The target is a DUF2511 domain-containing protein from Gammaproteobacteria.

Target sequence (residues written without a prefix): MNIRTTLIVVILFALSGCGQSSSSGLEVSKGEFGESWPFTVESGVVDCVDGQAAIFKTGGTSYQLNGFARSSGYAPIDPIWRENPEIPGVRVNIGSMIDLALEQC

Starting antibody Fv (heavy chain H: and light chain L:, each numbered sequentially): VH: EVKLVESGGGLVQPGGSRKLSCAASGFDFNFYRMAWVRQAPGKGPEWVAFIYTFASTAYYADTVTGRFTISRENAKNTLYLEMSSLRSEDTAMYYCARMFFFGTDISILDYWGQGTSVTVSS VL: DVVMTQTPLSLPVSLGDQASISCRSSQSLLYSDGNTYLHWYLQKPGQSPKLLIYKVSNRFSGVPDRFSGSGSGTDFTLKISRVEAEDLGVYFCSQSVQGPPTFGGGTKLEIK

Predicted complex (target, then binder):
């Protein structure tokens, strides 16, 4: 619910960007997304780099969410990408996280 | 079970307008990108538009850009396609479809509705 | 846009026959992640297309093992080892690697 108040990122971006910020990261967590949460970790930050690269930051690592991020050398998402509990060998749909990251562009 | 039900098709004159609806159930609609795809008689499907999950960001085929608008009401589990300046080449069965990401880069259309027919004729 | 060309346009068979459907793309469907994004759909009479095979050879949920996909680059094949009545309809290939997703014109599998 209160993503904006936990947007500690807003304070960080306000301090670091004496002006407008167009690509600030967004904090996301399992509690906000329930069964649709696609990661094995409990929280992190989705962000957009270079206007196209969607990433998920957690535990000091930036993970790729799209092809632009992979081309930029970000870590493969596979180690933290949750398996679909209903369909073995298929992962949880990640489209919503990609979209939230791209909204930060 | 995933279910997508389109409505709002029918006969329309060239230059006319039509709004299609797609009612979704059996999945968390809010967390899936959605698309419209059309299929002219005797032809293969043609992608029309898709829309992001949480925002109004949308993308359109060149053949419909400026004339069609895709939108969604997540609270109602409903996808829309507003069509204006309709032409005879827009005559088709219109399907809504769910986008699913099997990899981080590429999605597919894993479930399609039954379709609603739009015929543009005088 | 990537053009998808299917052959044959119509494939008459007897039940129990093996069927083979070809799809050719105007560009390679190999993506930079090492995957090839070629998919197959079946549209039974009066129905919408349903996903059958994704990424060349992976059967979607509920698809019988008599369906198999193969190919690489620009040339792909869908095989049905023993055609059953429920397999009749129009088969479409599709790509999702480049620009807008595009579809083939279809191959109608029908009884002789």
């Amino acid at each position: 619910m209160n993503i904006r108040t936990t947007l500690i990122v807003v304070i960080l971006f306000a301090l670091s960007g004496c002006g407008q910020s167009s690509s600030s990261g967004l904090e996301v967590s399992k509690g906000e997304f329930g069964e649709s949460w696609p990661f094995t970790v409990e929280s992190g930050v989705v962000d957009c780099v270079d206007g196209q690269a969607a990433i998920f930051k957690t535990g000091g690592t930036s993970y790729q969410l799209n092809g632009f991020a992979r081309s930029s050398g970000y870590a493969p998402i596979d180690p933290i990408w949750r398996e679909n509990p209903e369909i073995p060998g298929v992962r949880v749909n990640i489209g919503s996280m990609i979209d939230l990251a791209l909204e930060q562009c | 079970e995933v279910k997508l039900v389109e409505s709002g098709g029918g006969l329309v004159q060239p230059g006319g307008s039509r709004k299609l609806s797609c009612a979704a159930s059996g999945f968390d609609f809010n967390f899936y990108r959605m698309a419209w795809v059309r299929q002219a008689p005797g032809k293969g499907p043609e992608w029309v538009a898709f829309i992001y999950t949480f925002a109004s960001t949308a993308y359109y085929a060149d053949t419909v850009t400026g004339r069609f608008t895709i939108s969604r009401e997540n609270a109602k589990n409903t996808l829309y396609l507003e069509m204006s300046s309709l032409r005879s080449e827009d005559t088709a069965m219109y399907y809504c479809a769910r986008m699913f990401f099997f990899g981080t880069d590429i999605s597919i259309l894993d479930y399609w509705g039954q379709g609603t027919s739009v015929t543009v004729s005088s | 846009d990537v053009v998808m060309t299917q052959t044959p346009l119509s494939l008459p068979v007897s039940l129990g026959d093996q069927a083979s459907i070809s799809c050719r793309s105007s560009q390679s469907l190999l993506y930079s992640d090492g995957n090839t994004y070629l998919h197959w759909y079946l549209q039974k009479p009066g129905q919408s297309p349903k996903l059958l095979i994704y990424k060349v050879s992976n059967r979607f949920s509920g698809v019988p093992d008599r369906f198999s996909g193969s190919g690489s680059g620009t040339d792909f094949t869908l095989k049905i080892s023993r055609v059953e009545a429920e397999d009749l309809g129009v088969y479409f290939c599709s790509q999702s690697v480049q620009g807008p997703p595009t579809f083939g014109g279809g191959t109608k599998l029908e009884i002789k």

All structures and outcomes here are computed predictions, and none has been checked at the bench.

## Step 1: H:Y32L

As far as predicted binding goes, H:Y32L was severely detrimental. In the starting design, this CDR-H1 tyrosine lay against the target's N93. With leucine the complex could not be placed reliably, so there were no new contacts to inspect. The broad ring may have supported N93, or the antibody's own loop, in a way a smaller, branched side chain could not.

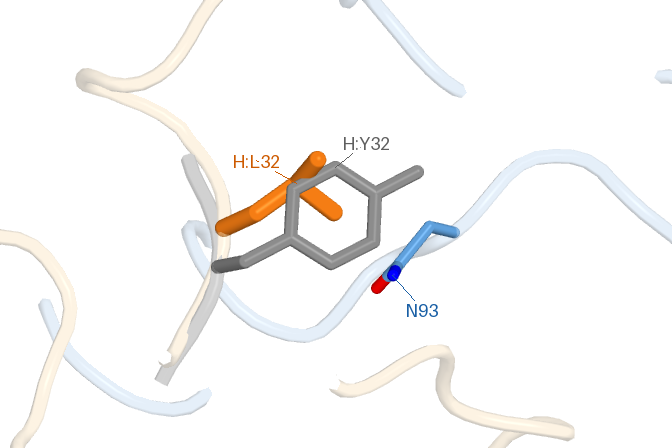
H:Y32L beside N93, with the old side chain in gray, the new one in orange and the target's residues in blue. The close-ups each come from a single predicted structure, whose polar contacts are dashed; some don't hold up in repeat predictions, and the text doesn't count them.

## Step 2: H:F31Y

The bottom line on H:F31Y was that modelled binding was unaffected. Both rings rested on F33, S36 and S96, and the backbone hydrogen bond to N93 survived. The added hydroxyl apparently found room but nothing useful to do, and phenylalanine stayed.

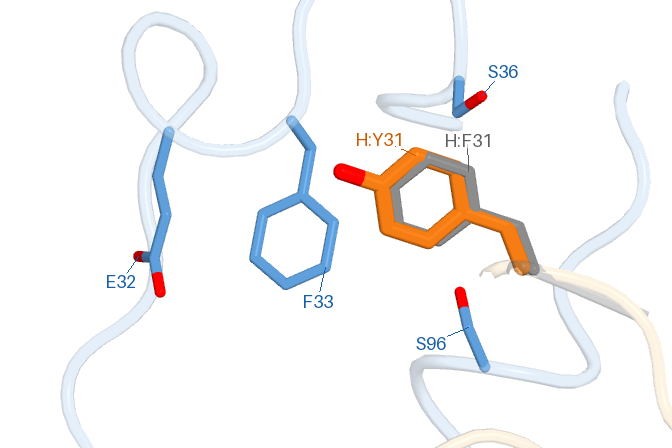
H:F31Y with the target's E32, F33, S36 and S96.

## Step 3: L:S32K

Carrying L:S32K, the antibody was predicted to bind worse than the starting design. The CDR-L1 serine had only grazed R70, and the lysine grazed S71 instead. The pose shifted, and H:D105 lost its salt bridge to R70. A long, positively charged side chain may be unwelcome so near that arginine.

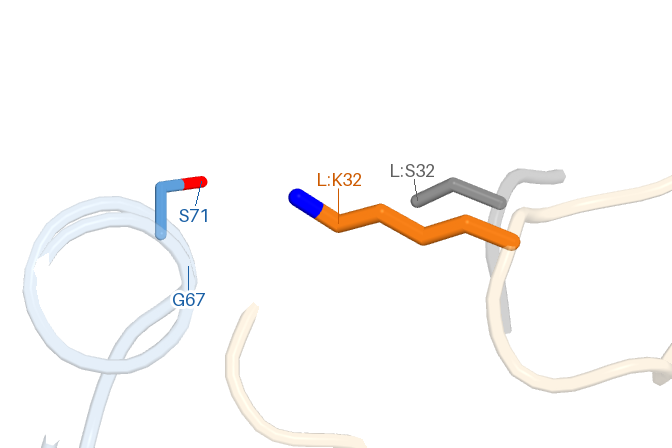
L:S32K near G67 and S71, with the old binder superposed on the new pose.

## Step 4: H:D28N

H:D28N made no real change to predicted binding. The aspartate in CDR-H1 had hydrogen-bonded to S36, whereas the neutral asparagine only brushed it. That bond was probably worth little, as is common when water can replace a partner. The mutation was not kept.

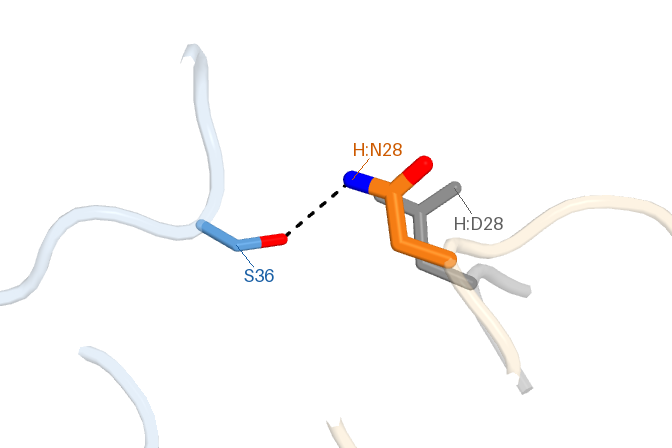
H:D28N next to the target's S36.

## Step 5: H:F101I

For computed binding, H:F101I was neutral. This CDR-H3 residue kept its backbone hydrogen bond to N93 and its packing on G95, but no longer reached I98. Along the loop, H:F102 came off V90, H:T104 came off L65, and H:D105 lost its hydrogen bond to the G67 backbone. The contacts do not explain why these losses cost so little. Phenylalanine was retained.

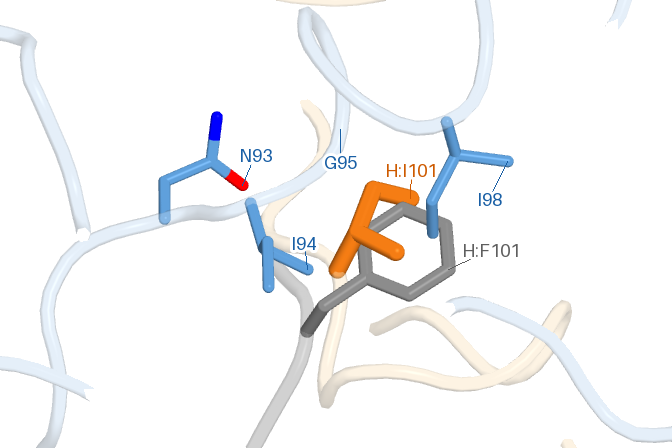
H:F101I with the target's N93, I94, G95 and I98.

## Step 6: H:Y32R

The verdict on H:Y32R was much poorer predicted binding. Exchanging the tyrosine on N93 for a long, charged side chain left no trustworthy pose. Since leucine had fared just as badly, neither greasiness nor length seemed sufficient here, which suggests that the position needs tyrosine's particular shape.

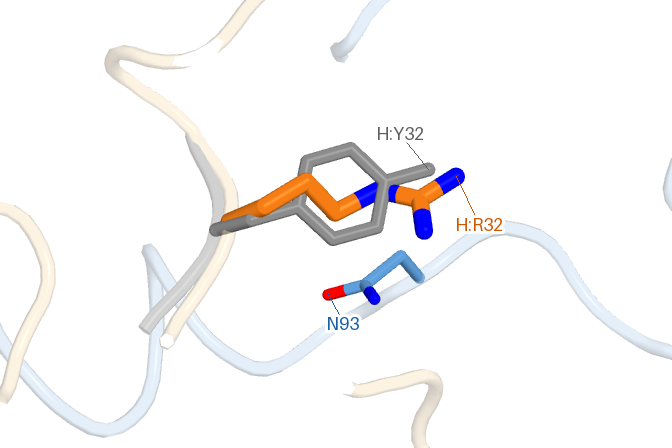
H:Y32R beside the target's N93.

## Step 7: H:R33Q

With H:R33Q, the antibody was expected to bind far worse than the starting design. The CDR-H1 arginine had packed against D99, on a target helix, and formed a salt bridge with it. The glutamine variant gave no dependable pose. Glutamine can donate hydrogen bonds, but it lacks the reach and the charged guanidinium group that probably anchored this contact.

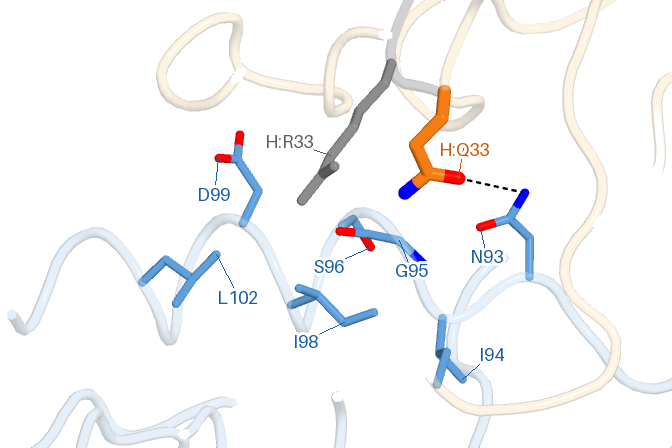
H:R33Q facing the target's stretch from N93 to L102, including D99.

## Step 8: H:R33P

H:R33P gave a far worse binder in the prediction. Again the complex could not be modelled with confidence. Proline offers nothing to replace the salt bridge with D99, and it also removes a backbone NH and restricts the chain, so it may have distorted the loop as well.

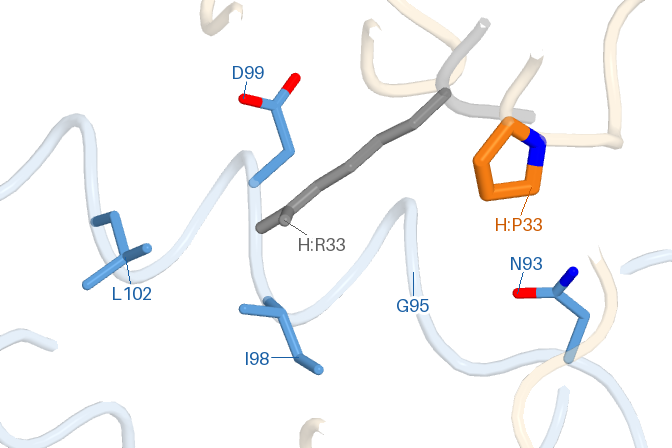
H:R33P with the target's N93, G95, I98, D99 and L102.

## Step 9: H:Y52L

In terms of predicted binding, H:Y52L was beneficial. The CDR-H2 tyrosine had packed on D99 and L102, and the leucine kept only D99, so added contact does not account for the gain. Perhaps the smaller side chain let the neighbouring H:R33 and H:T53 settle more comfortably around that aspartate. This became the best design so far, and later steps carried H:Y52L.

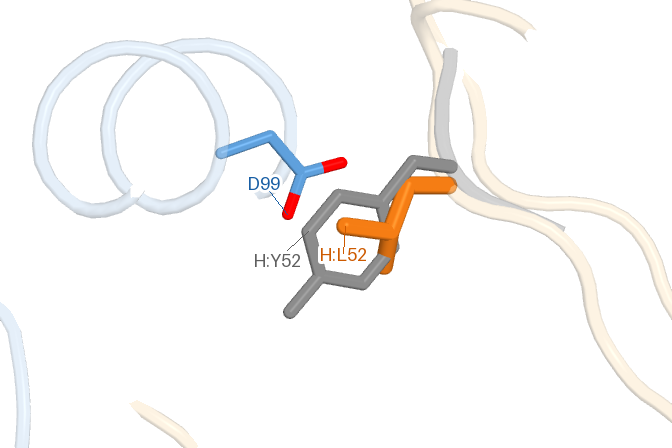
H:Y52L beside D99, with the old binder superposed on the new pose.

## Step 10: H:D105Y

The upshot of H:D105Y was a large drop in modelled binding from the best design so far. The CDR-H3 aspartate had packed on N66 and hydrogen-bonded to the backbone of G67, while the tyrosine made only glancing contact with N66. H:F102 also lost V90, and H:T104 lost L65. A compact carboxylate probably suits this polar spot, where a bulky ring can neither fit nor bond in the same way.

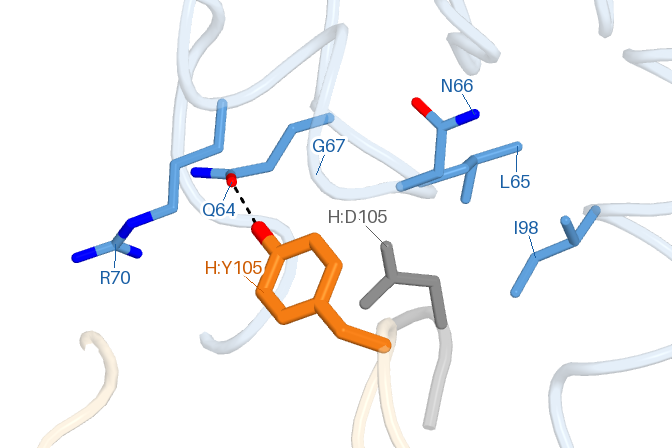
H:D105Y with the target's Q64 to G67, R70 and I98.

## Step 11: H:S107T

Carrying H:S107T, the antibody was predicted to bind better than the best design so far. Neither serine nor threonine at this CDR-H3 position touched the target consistently, but the framework residue L:Y54 gained a hydrogen bond to the backbone of P88. The effect was presumably indirect, with the branched threonine perhaps steadying the loop or its packing against the light chain. The mutation was carried forward with H:Y52L.

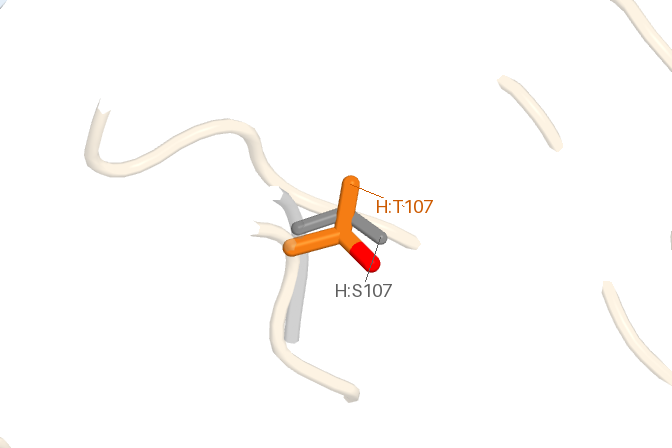
H:S107T, with no target residue near enough to be drawn.

## Step 12: H:T104F

H:T104F made for a worse binder by computation. The CDR-H3 threonine had nestled against L65, N66 and W81 and hydrogen-bonded to R70. Phenylalanine left L65 and W81 and lay across Q64, N66, G67 and R70 in a shifted pose. L:S32 gained a backbone hydrogen bond to R70, while H:D105 lost its salt bridge there. The ring was probably too large for the hydrophobic recess and ended up on more polar surface.

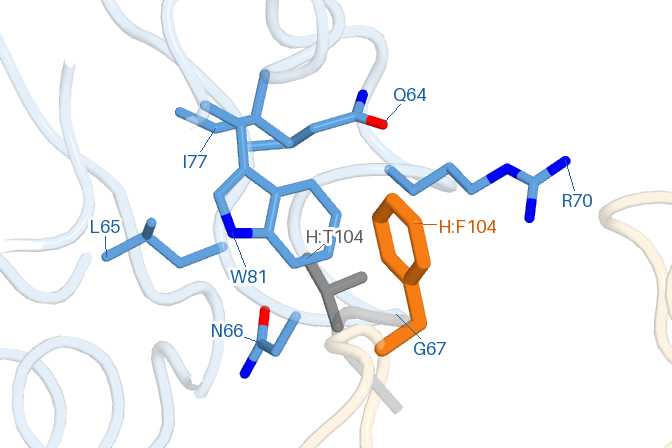
H:T104F among the target's Q64 to G67, R70, I77 and W81.

## Step 13: H:T53Y

Where predicted binding was concerned, H:T53Y was highly detrimental. This CDR-H2 threonine had sat against D99, hydrogen-bonding to it through both backbone and side chain. With tyrosine, no reliable pose emerged. Its hydroxyl lies much farther from the backbone, and the ring likely crowded the helix that threonine had approached so closely.

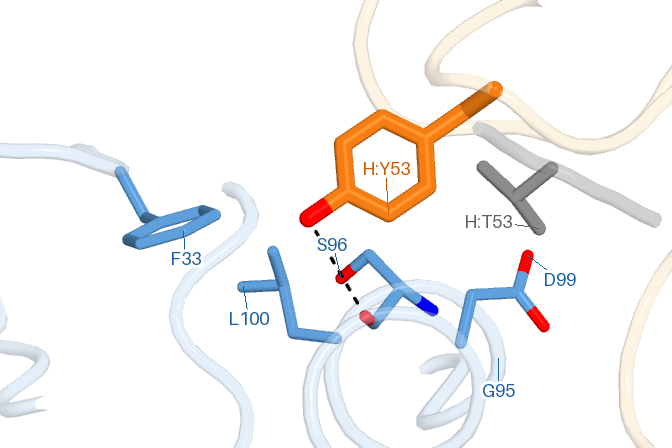
H:T53Y with the target's F33, G95, S96, D99 and L100.

## Step 14: H:T104I

The net result of H:T104I was improved predicted binding. Isoleucine preserved threonine's packing on L65, N66 and W81 and extended it to I77. The hydrogen bond to R70 disappeared, as did the salt bridge from H:D105 to R70.

Phenylalanine had given up those same polar interactions, so the difference probably lay in fit: isoleucine branches like threonine and could fill the hydrophobic recess without being pushed out. H:T104I joined H:Y52L + H:S107T in the best design so far.

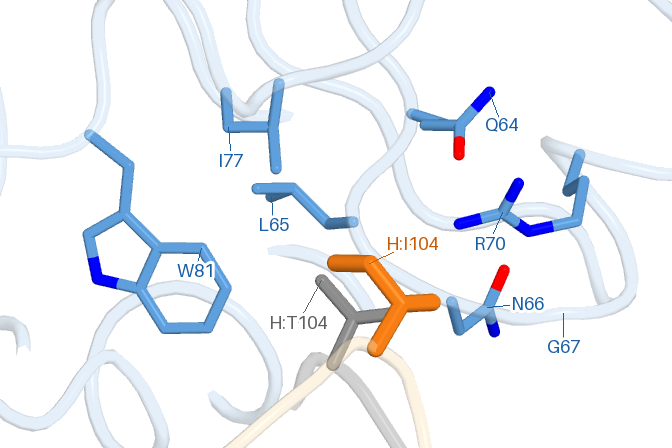
H:T104I among the target's Q64 to G67, R70, I77 and W81.

## Step 15: L:Y31H

With L:Y31H, the antibody was expected to bind much like the best design so far. The CDR-L1 tyrosine had skimmed G67 and R70, and the smaller histidine skimmed only R70. Neither ring appeared to bear much load at this edge of the interface, and tyrosine stayed.

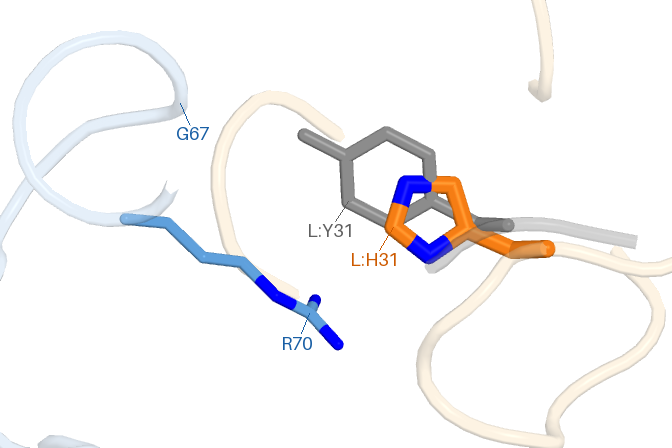
L:Y31H near the target's G67 and R70.

## Step 16: H:A55S

H:A55S brought no appreciable change in modelled binding. Serine turned a marginal CDR-H2 contact with E103 into a hydrogen bond. Both partners would have had to give up water to form it, which may have cancelled the benefit. The mutation was not adopted.

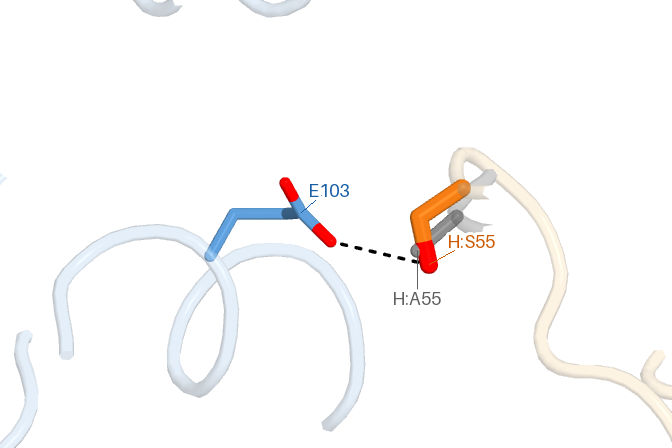
H:A55S next to the target's E103.

## Step 17: L:S32N

As for predicted binding, L:S32N was neutral. Where serine had hardly reached R70, the asparagine variant made a backbone hydrogen bond to it, while H:I104 traded its contact with I77 for one with Q64. These changes may have offset each other. Unlike lysine, a short, uncharged residue seemed acceptable here, but serine was kept.

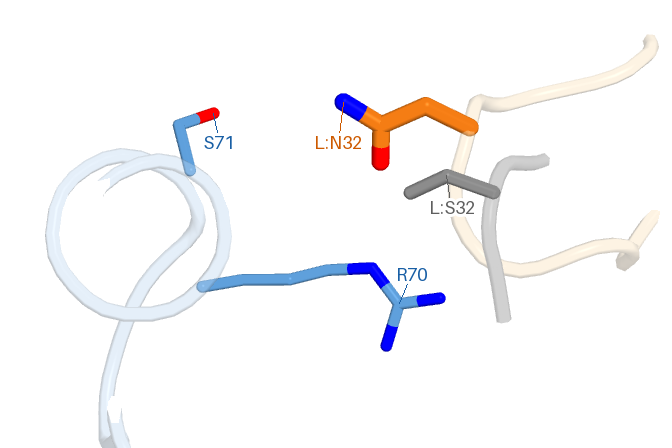
L:S32N near the target's R70 and S71.

## Step 18: H:R33K

The bottom line on H:R33K was far poorer predicted binding. Lysine preserved the positive charge that had paired with D99, yet no credible pose resulted. Taken with the glutamine and proline variants, this suggests that charge alone was insufficient, and that the site depended on arginine's length and its flat, multiply hydrogen-bonding guanidinium group.

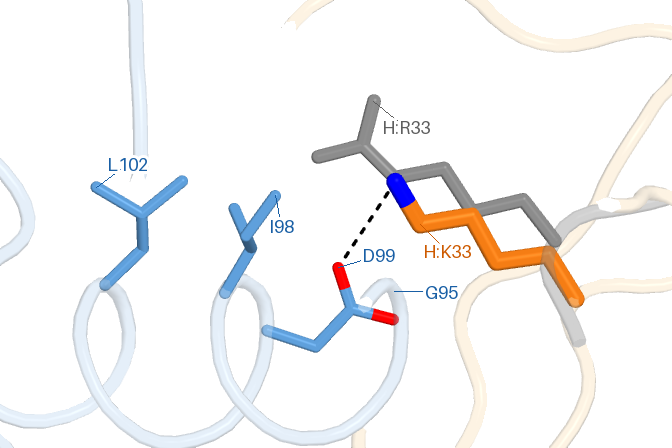
H:R33K with the target's G95, I98, D99 and L102.

## The final design and what the target wants

The best design overall carried H:Y52L + H:T104I + H:S107T. It was predicted to bind far better than the start, and its interface was modelled with confidence.

Final sequence: VH: EVKLVESGGGLVQPGGSRKLSCAASGFDFNFYRMAWVRQAPGKGPEWVAFILTFASTAYYADTVTGRFTISRENAKNTLYLEMSSLRSEDTAMYYCARMFFFGIDITILDYWGQGTSVTVSS VL: DVVMTQTPLSLPVSLGDQASISCRSSQSLLYSDGNTYLHWYLQKPGQSPKLLIYKVSNRFSGVPDRFSGSGSGTDFTLKISRVEAEDLGVYFCSQSVQGPPTFGGGTKLEIK

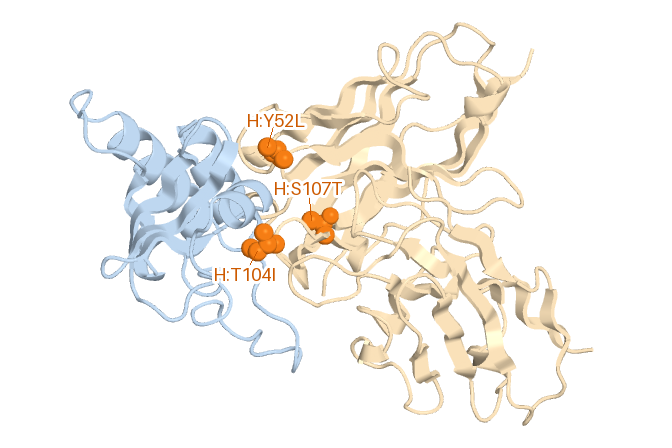
The whole final complex, with the target in pale blue, the binder in pale orange and side chains that differ from the start as orange spheres.

The predictions favor a heavy-chain grip centred on the target's D99, with arginine at H:33 for the salt bridge, a small hydrogen-bonding threonine at H:53, and leucine in preference to tyrosine at H:52. Nearby, they favor tyrosine at H:32 against N93, and an aromatic ring at H:31 on F33, S36 and S96. H:F54, H:F100 and H:F102 supplied further packing on S96, L100, N93 and V90, as did L:Y54 on V90 and L:F60 on I87, though none was varied. H:101 bonded to N93 through its backbone and accepted either phenylalanine or isoleucine.

At the patch formed by L65, I77 and W81, the predictions favor a medium-sized, branched hydrophobic side chain at H:104, even at the expense of polar contacts to R70. They also favor a compact aspartate at H:105 against N66 and G67, and threonine at H:107, away from the target.

They argue against replacing H:Y32 or H:R33, even with lysine at the latter, against bulky rings at H:53, H:104 and H:105, and against lysine at L:32 near R70. Gaining or losing a peripheral hydrogen bond, as at E103 or S36, made little predicted difference.